# Substitutions in a minibinder for very short patch repair endonuclease

The target is very short patch repair endonuclease from Pseudomonadota, an enzyme that nicks DNA at T:G mismatches. The site spans its N-terminal region and a stretch of helices and loops further along the chain.

Target sequence: MADTVSPEVRSRMMAANRRRDTGPELLVRRHLHARGLRFRLDVRKLPGSPDLVLARHRAAIFVHGCYWHRHQGCRFATTPKSNQAFWTTKFARNVERDERAIATLLHMGWRVGVVWECALKKDNRDASLSALVAWVHGNSDRTDIPARAPG

Starting binder, 72 residues: MELTKKELDEAIVDLLEKFYKKAAEDGDKSIGNQLNEFVPYFMTFDLDDPDDYEDARDLLEHLRKMFDEYNQ

Structure prediction before any mutation:
């Protein structure tokens, strides 16, 4: 595989667009747009660079991949069997960065929502997006979709 | 001496290519499979993001260590 990579293919692989527009992120964006909600994308000046920011509602939304952001209890948050020390350190750093960004946003007076990609699978998608819209219009400072288990 | 985004990107790509080539020459499927885990990870990076830049530096250092140990 890699031993046959041409300079041109290598260039495309490594210089390839590092897209913030994932499938799950696009689903959320399109759903909110369809309901007339206005938002900005990739707001880098806010902690954690939220995927969507609804300034009118003072809401910052993160769309988290369950694997990379370590969704607790989720079947998609698997761990590679090799290079375990490296991956453990990387995953711990991601969790720490996420926790710090959320805490800072809350202290700044932002409302913070986290939508996990597993909640956007076909069977759960409509309920999850409806819950997100309801949260945007509500007053709660914090939500996870799906909701975190108590304790 | 901090690497620019371009230098860091190129250093990782160059090392990955060198490592894959050596593993293929040696017939080492285990190393090849391990490298296959790092390429998708690297492709998720936005090096304009300071956190991703830091992660890319850590990846480069890890790959360098792996490569040095592999060639001993």
């Amino acid at each position: 595989m890699a031993d046959t990579v041409s300079p041109e293919v290598r260039s495309r692989m490594m210089a390839a667009n590092r897209r913030r527009d994932t499938g799950p992120e696009l689903l959320v964006r399109r759903h909110l747009h369809a309901r007339g909600l206005r938002f900005r994308l990739d707001v880098r000046k806010l902690p954690g660079s939220p995927d969507l920011v609804l300034a009118r509602h003072r809401a910052a939304i993160f769309v988290h991949g369950c694997y990379w952001h370590r969704h607790q209890g989720c079947r998609f948050a698997t761990t590679p069997k090799s290079n375990q020390a490296f991956w453990t350190t990387k995953f711990a750093r991601n969790v720490e960065r996420d926790e710090r960004a959320i805490a800072t946003l809350l202290h700044m007076g932002w409302r913070v929502g986290v939508v996990w990609e597993c909640a956007l699978k076909k069977d759960n998608r409509d309920a999850s997006l409806s819950a997100l819209v309801a949260w945007v219009h509500g007053n709660s400072d914090r939500t996870d979709i799906p909701a975190r288990a108590p304790g | 001496m901090e690497l620019t985004k371009k230098e860091l990107d190129e250093a990782i790509v160059d090392l990955l290519e060198k490592f894959y080539k050596k593993a293929a020459e040696d017939g080492d499927k285990s190393i090849g499979n391990q490298l296959n885990e790092f390429v998708p990870y690297f492709m998720t990076f936005d090096l304009d993001d300071p956190d991703d830049y830091e992660d890319a530096r850590d990846l480069l250092e890890h790959l360098r260590k792996m490569f040095d140990e592999y060639n001993q």

All structures and binding effects here are computed, not measured. Each trial modifies the parent, meaning the best design so far, and is compared with it.

## Trial 1: Tyr20Leu + His62Leu

The prediction is a large loss, with no reliable binding pose. Binder Tyr20 has no steady contact to lose, whereas His62 hydrogen-bonds to target Asn83 and rests against Phe86. Leucine cannot make that bond, which may contribute.

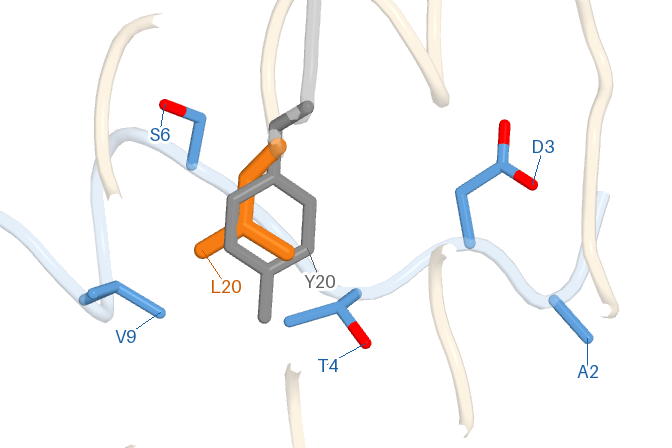
Tyr20Leu near target Asp3, Thr4 and Val9, with the old side chain gray, the new one orange and target residues blue. In every panel, a dashed line is a polar contact in that particular model; the discussion ignores those that don't recur across predictions.

## Trial 2: Tyr41Met + Thr44Trp

Predicted binding is essentially unchanged, so the parent stays. In helix 2, Met41 keeps the tyrosine's contacts with target Trp68, Phe86, Trp87 and Lys90, suggesting that a flexible hydrophobic chain can fit there. Thr44 only grazes target Arg18, while Trp44 reaches Arg20.

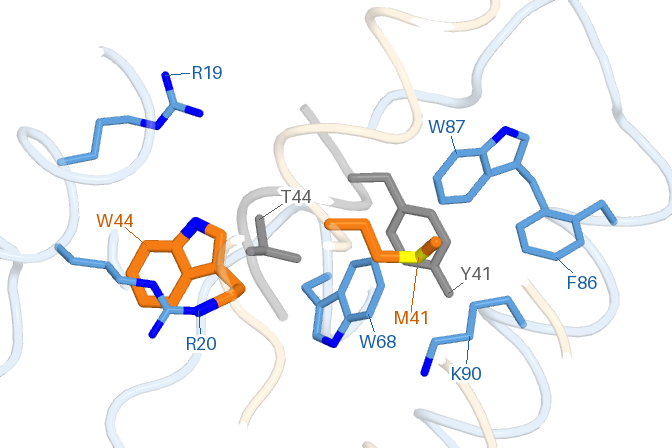
Tyr41Met + Thr44Trp with target Arg20, Trp68, Phe86, Trp87 and Lys90.

## Trial 3: Asp49Asn + Asp55Val

This pair is predicted to impair binding severely, and the binder cannot be placed with confidence. Loop residue Asp49 only brushes target Arg44, but Asp55 in helix 3 forms salt bridges with target Lys90, Arg93 and Arg97. Losing that charge is the likelier cause.

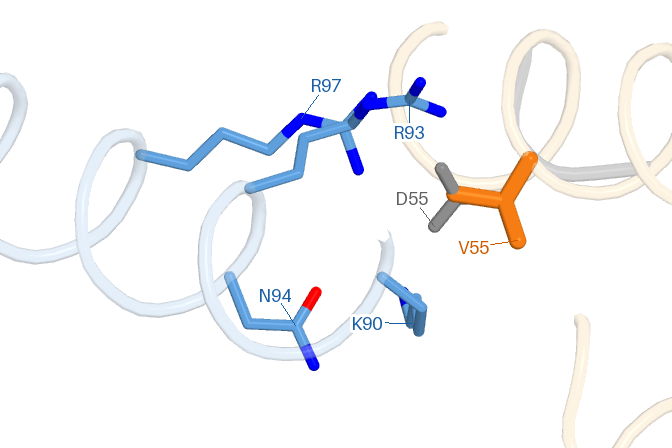
Asp55Val laid onto the parent's pose, beside target Lys90, Arg93 and Arg97.

## Trial 4: Glu37Met + Leu59Ile

Predicted binding is about the same, and neither substitution is kept. Position 37 trades a hydrogen bond to target Ser82 for packing against Tyr67 and Trp87, while Ile59 retains target Phe86. The pose shifts, and binder Tyr41 loses target Phe86 and Lys90, perhaps offsetting any benefit.

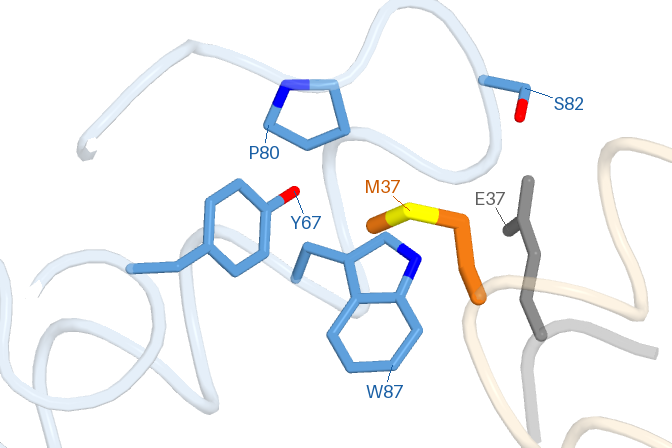
Glu37Met with target Tyr67, Pro80, Ser82 and Trp87.

## Trial 5: Pro40Lys + Phe42Leu

Predicted binding is improved, and this becomes the parent. Phe42 only skims target Arg18, whereas Leu42 settles against Met13. Lys40 hardly reaches target Trp68, but binder Thr44 now packs there. Removing a proline from helix 2 may also help, though the effects cannot be separated.

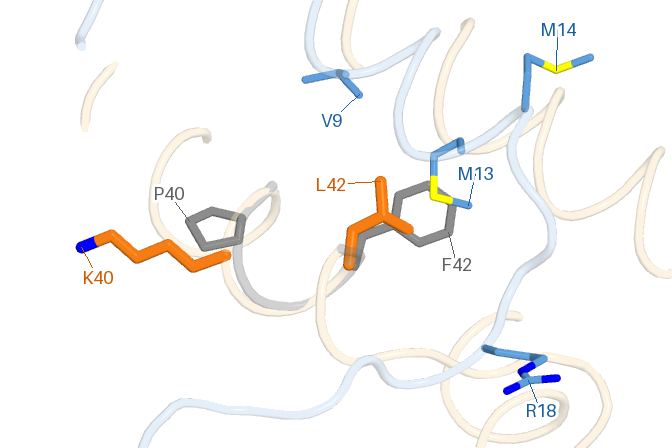
Pro40Lys + Phe42Leu near target Val9, Met13, Met14 and Arg18.

## Trial 6: Phe38Met + Asp55Glu

A large predicted loss follows, without a dependable pose. Binder Phe38 lies against target Asn83, Phe86 and Trp87, where methionine may be a poor replacement for a flat ring. Glu55 keeps the charge but lengthens the side chain. Either could be responsible.

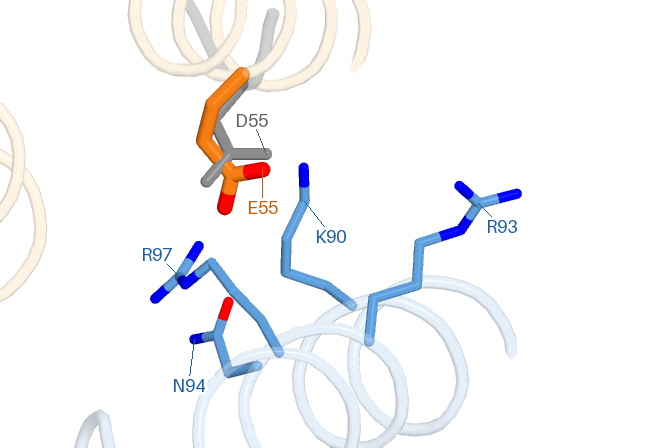
Asp55Glu with target Lys90, Arg93 and Arg97.

## Trial 7: Tyr41Trp + Asp46Phe

Predicted binding is sharply reduced. The pose shifts: Trp41 keeps target Trp87 but exchanges Trp68, Phe86 and Lys90 for Tyr67 and Pro80. Position 46 moves from target Arg18 to Met13, and binder Phe38 loses target Asn83 and Phe86. Tryptophan may be too bulky for the tyrosine's place.

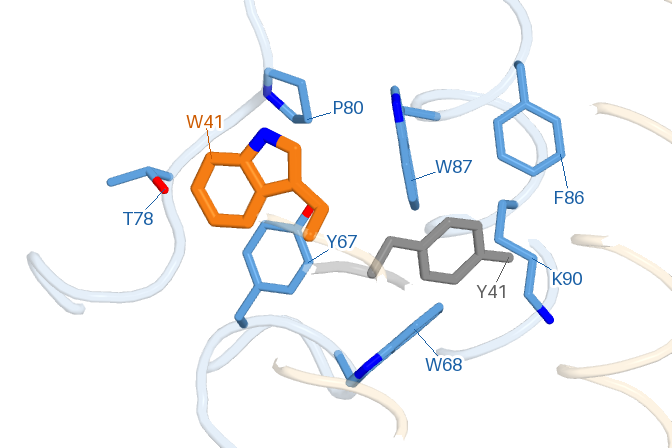
Tyr41Trp with target Tyr67, Trp68, Pro80, Phe86 and Trp87.

## Trial 8: Tyr41Arg + His62Glu

These substitutions are predicted to impair binding greatly, leaving the pose uncertain. Arginine would bring positive charge to an aromatic patch beside target Lys90, and glutamate removes the binder's ring next to target Phe86. Both are plausible liabilities.

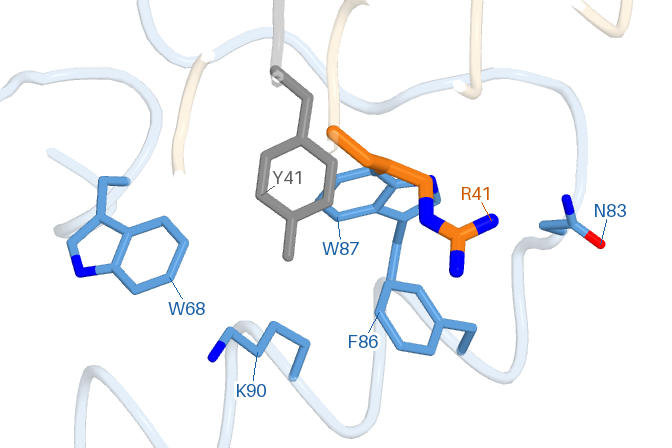
Tyr41Arg with target Trp68, Phe86, Trp87 and Lys90.

## Trial 9: Tyr20Leu + Glu37Met

The result is a predicted gain, and both are carried forward. Met37 packs against target Tyr67 and Trp87, which the glutamate only grazes in this parent. Leu20 touches target Val5 more lightly than the tyrosine, so the contacts favor position 37 as the explanation. Both substitutions appeared earlier without a gain, a reminder that the accompanying changes matter.

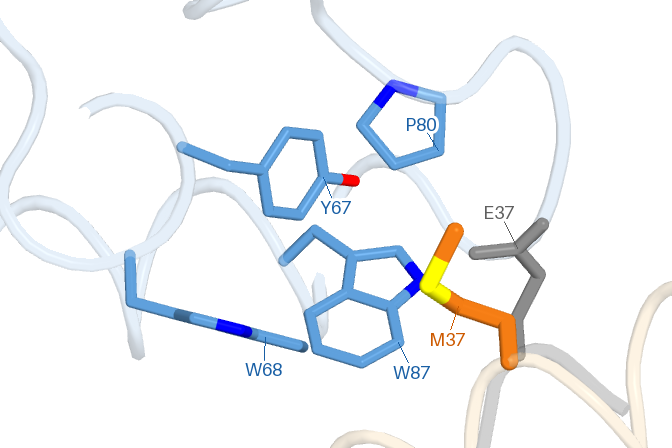
Glu37Met with target Tyr67, Trp68, Pro80 and Trp87.

## Trial 10: Leu16Trp + Asp55Glu

Predicted binding is much reduced. In helix 1, Trp16 keeps target Met13 and adds Val5. Glu55 still pairs with target Lys90 and Arg93, but both it and binder Asp51 lose their salt bridges to Arg97, which binder Asp52 picks up. With Trial 6, this hints that length matters at 55 as well as charge.

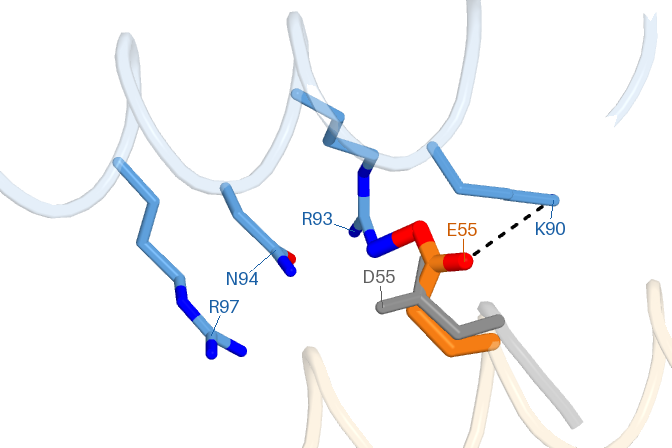
Asp55Glu beside target Lys90, Arg93, Asn94 and Arg97.

## Trial 11: Asp46Trp + Asp55Tyr

The predicted loss is large, and no trustworthy pose emerges. In the parent, Asp46 pairs with target Arg44, and Asp55 with Lys90, Arg93 and Arg97. Bulky neutral rings cannot replace these salt bridges, which probably explains the result.

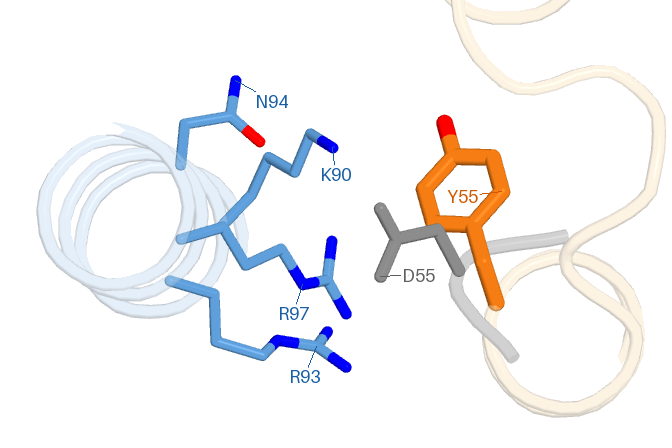
Asp55Tyr overlaid on the parent's pose, with target Lys90, Arg93 and Arg97.

## Trial 12: Met37Asp + Met43Glu

This pair is predicted to impair binding. Asp37 loses target Tyr67 and scarcely reaches Trp87. Glu43 gains a salt bridge to target Arg12 but gives up Met13. The new charge pair apparently does not repay the lost hydrophobic packing.

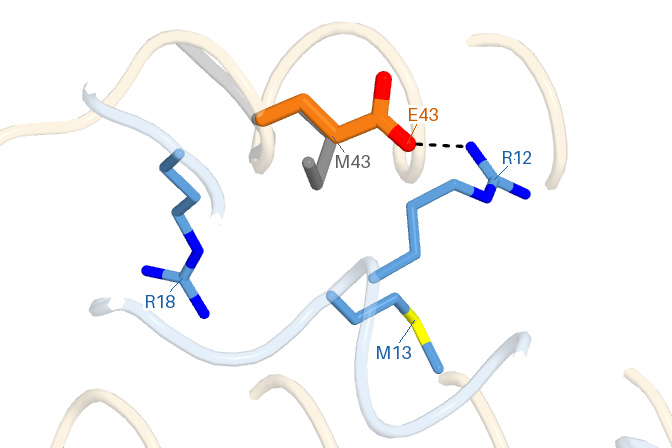
Met43Glu with target Arg12, Met13 and Arg18.

## Trial 13: Leu20Tyr + Asp51Gln

Predicted binding is reduced. The restored Tyr20 packs against target Val5 and Val9, more contact than the leucine makes, while binder Val13 loses target Met14. In helix 3, Gln51 stays against target Arg97 without the salt bridge. Which substitution costs more is unclear.

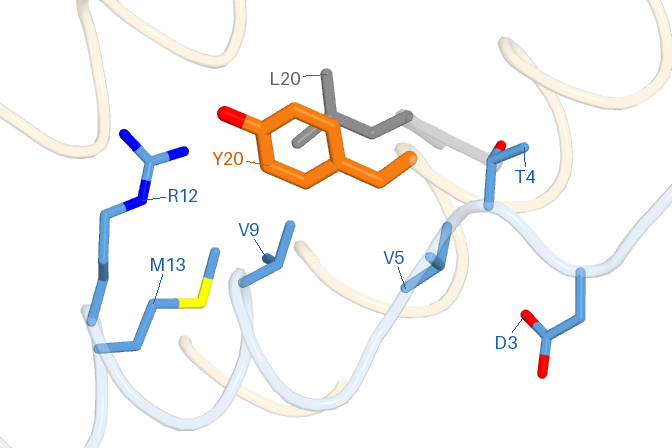
Leu20Tyr with target Asp3, Val5 and Val9.

## Trial 14: Glu17Phe + Glu54Asp

Here the prediction is a loss. Phe17 lies against target Val5 and Arg10 but forfeits the salt bridge to Arg10. The shorter Asp54 no longer holds target Arg97. Losing these charge pairs seems to outweigh the added packing.

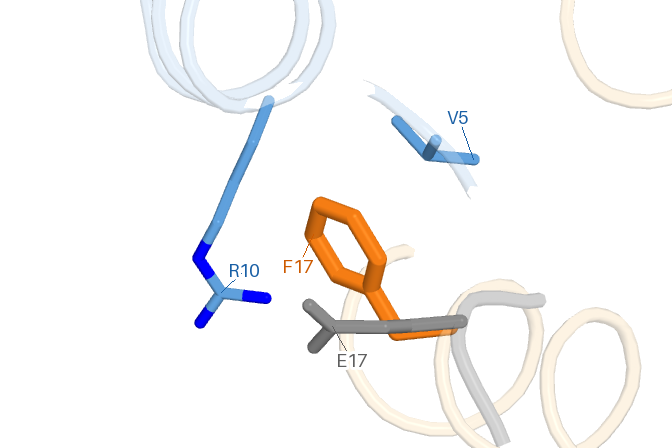
Glu17Phe with target Val5 and Arg10.

## Trial 15: Val13Ile + Ala24Gly

Predicted binding is effectively unchanged, and the parent is retained. Ile13 keeps target Met13 and Met14 but not Arg10, while Gly24 loosens the alanine's contact with target Asp3. Helix 1 appears to tolerate these small changes.

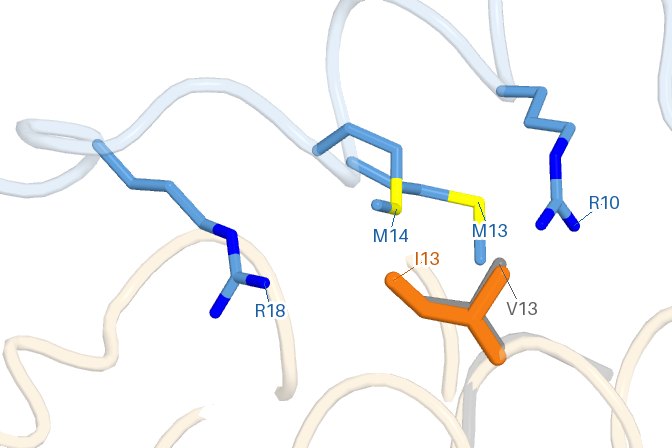
Val13Ile with target Arg10, Met13 and Met14.

## Trial 16: Met37Leu + Asp51Tyr

This combination is predicted to improve binding and becomes the parent. Leu37 keeps target Tyr67 and Trp87 and adds Trp68 and Pro80, suggesting a snugger fit. Tyr51 lies against target Arg97 and makes a backbone hydrogen bond with Arg93. Binder Asp52 takes over the Arg97 salt bridge from positions 51 and 55. Either substitution could supply the gain.

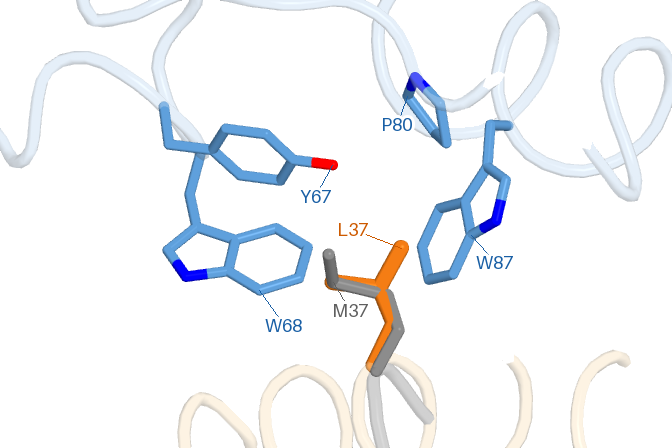
Met37Leu with target Tyr67, Trp68, Pro80 and Trp87.

## Trial 17: Asp52Leu + Asp58Glu

Predicted binding holds level, so neither is adopted. Leu52 gives up salt bridges to target Arg19 and Arg97, and position 58 switches from target Lys90 to Arg93. Binder Glu54 and Asp55 now pair with Arg97, so neighboring acids seem able to compensate.

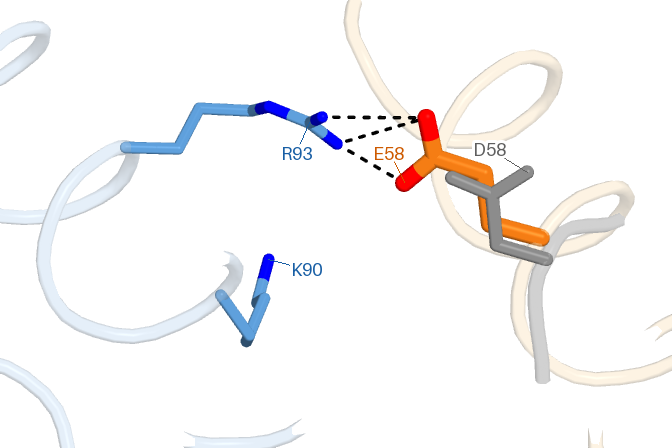
Asp58Glu with target Lys90 and Arg93.

## Trial 18: Tyr41Ile + Leu42Met

Predicted binding is greatly reduced. Ile41 retains target Trp68 and Trp87 but misses Phe86 and Lys90, which both tyrosine and the longer methionine reach. Met42 loses target Met13, as does binder Leu16. Packing thins on both surfaces, so the blame may be shared.

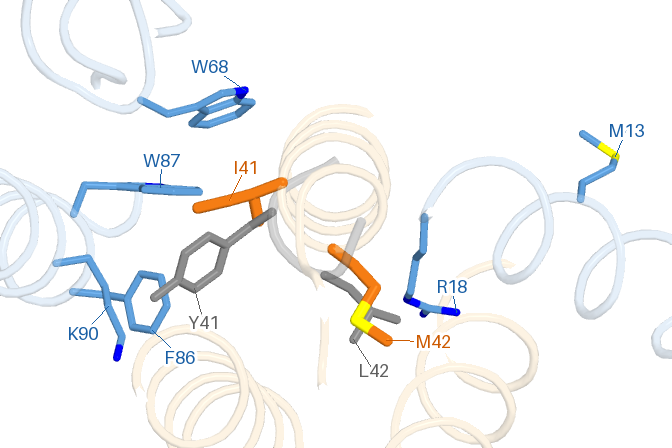
Tyr41Ile + Leu42Met with target Met13, Trp68, Phe86, Trp87 and Lys90.

## Trial 19: Asp55Asn + His62Ser

The outcome is a predicted loss. Asn55 offers a hydrogen bond to target Lys90 in place of salt bridges to Lys90 and Arg93. Ser62 still touches target Phe86 but loses the bond to Asn83, and binder Leu59 leaves Phe86. New hydrogen bonds from binder Tyr51 to target Asn94 apparently fall short of compensating.

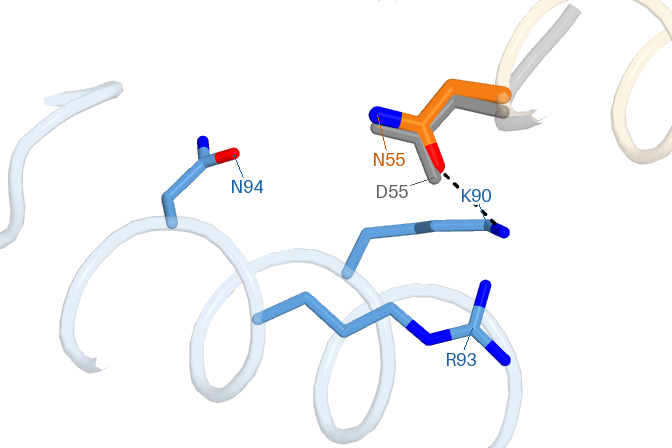
Asp55Asn with target Lys90, Arg93 and Asn94.

## The final design and what the target wants

The best design comes from Trial 16 and carries Tyr20Leu + Glu37Leu + Pro40Lys + Phe42Leu + Asp51Tyr. Its predicted binding is far better than the starting binder's, and its interface is modelled with confidence.

Final sequence: MELTKKELDEAIVDLLEKFLKKAAEDGDKSIGNQLNLFVKYLMTFDLDDPYDYEDARDLLEHLRKMFDEYNQ

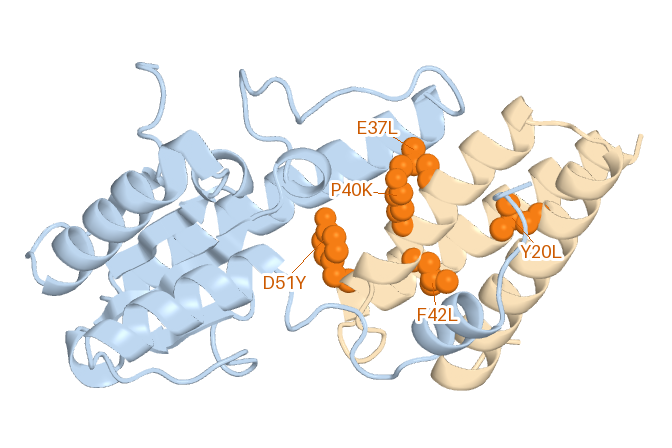
The final complex, with the target pale blue, the binder pale orange and side chains that differ from the start as orange spheres.

Because substitutions come in pairs, preferences at single positions are inferences. The predictions favor hydrophobic packing from helix 2 against target Tyr67, Trp68, Phe86 and Trp87: leucine at binder position 37, phenylalanine at 38 and tyrosine at 41, where methionine also seems tolerated. Binder Leu59 and His62 cover target Phe86, with the histidine also bonding to Asn83. Around target Met13, the favored side chains are aliphatic or methionine, as in binder Val13, Leu16, Leu42 and Met43.

The target's basic residues call for acids: binder Glu17 for target Arg10, Asp46 for Arg19 and Arg44, and Asp55 for Lys90 and Arg93. Positions 51, 52 and 58 look more adaptable, provided nearby acids still serve target Arg97.

The predictions argue against replacing binder Asp55, even with glutamate, or His62, since every variant that does so loses predicted binding. They also disfavor tryptophan, arginine or isoleucine at 41, and acids in place of the hydrophobic side chains at 37 and 43.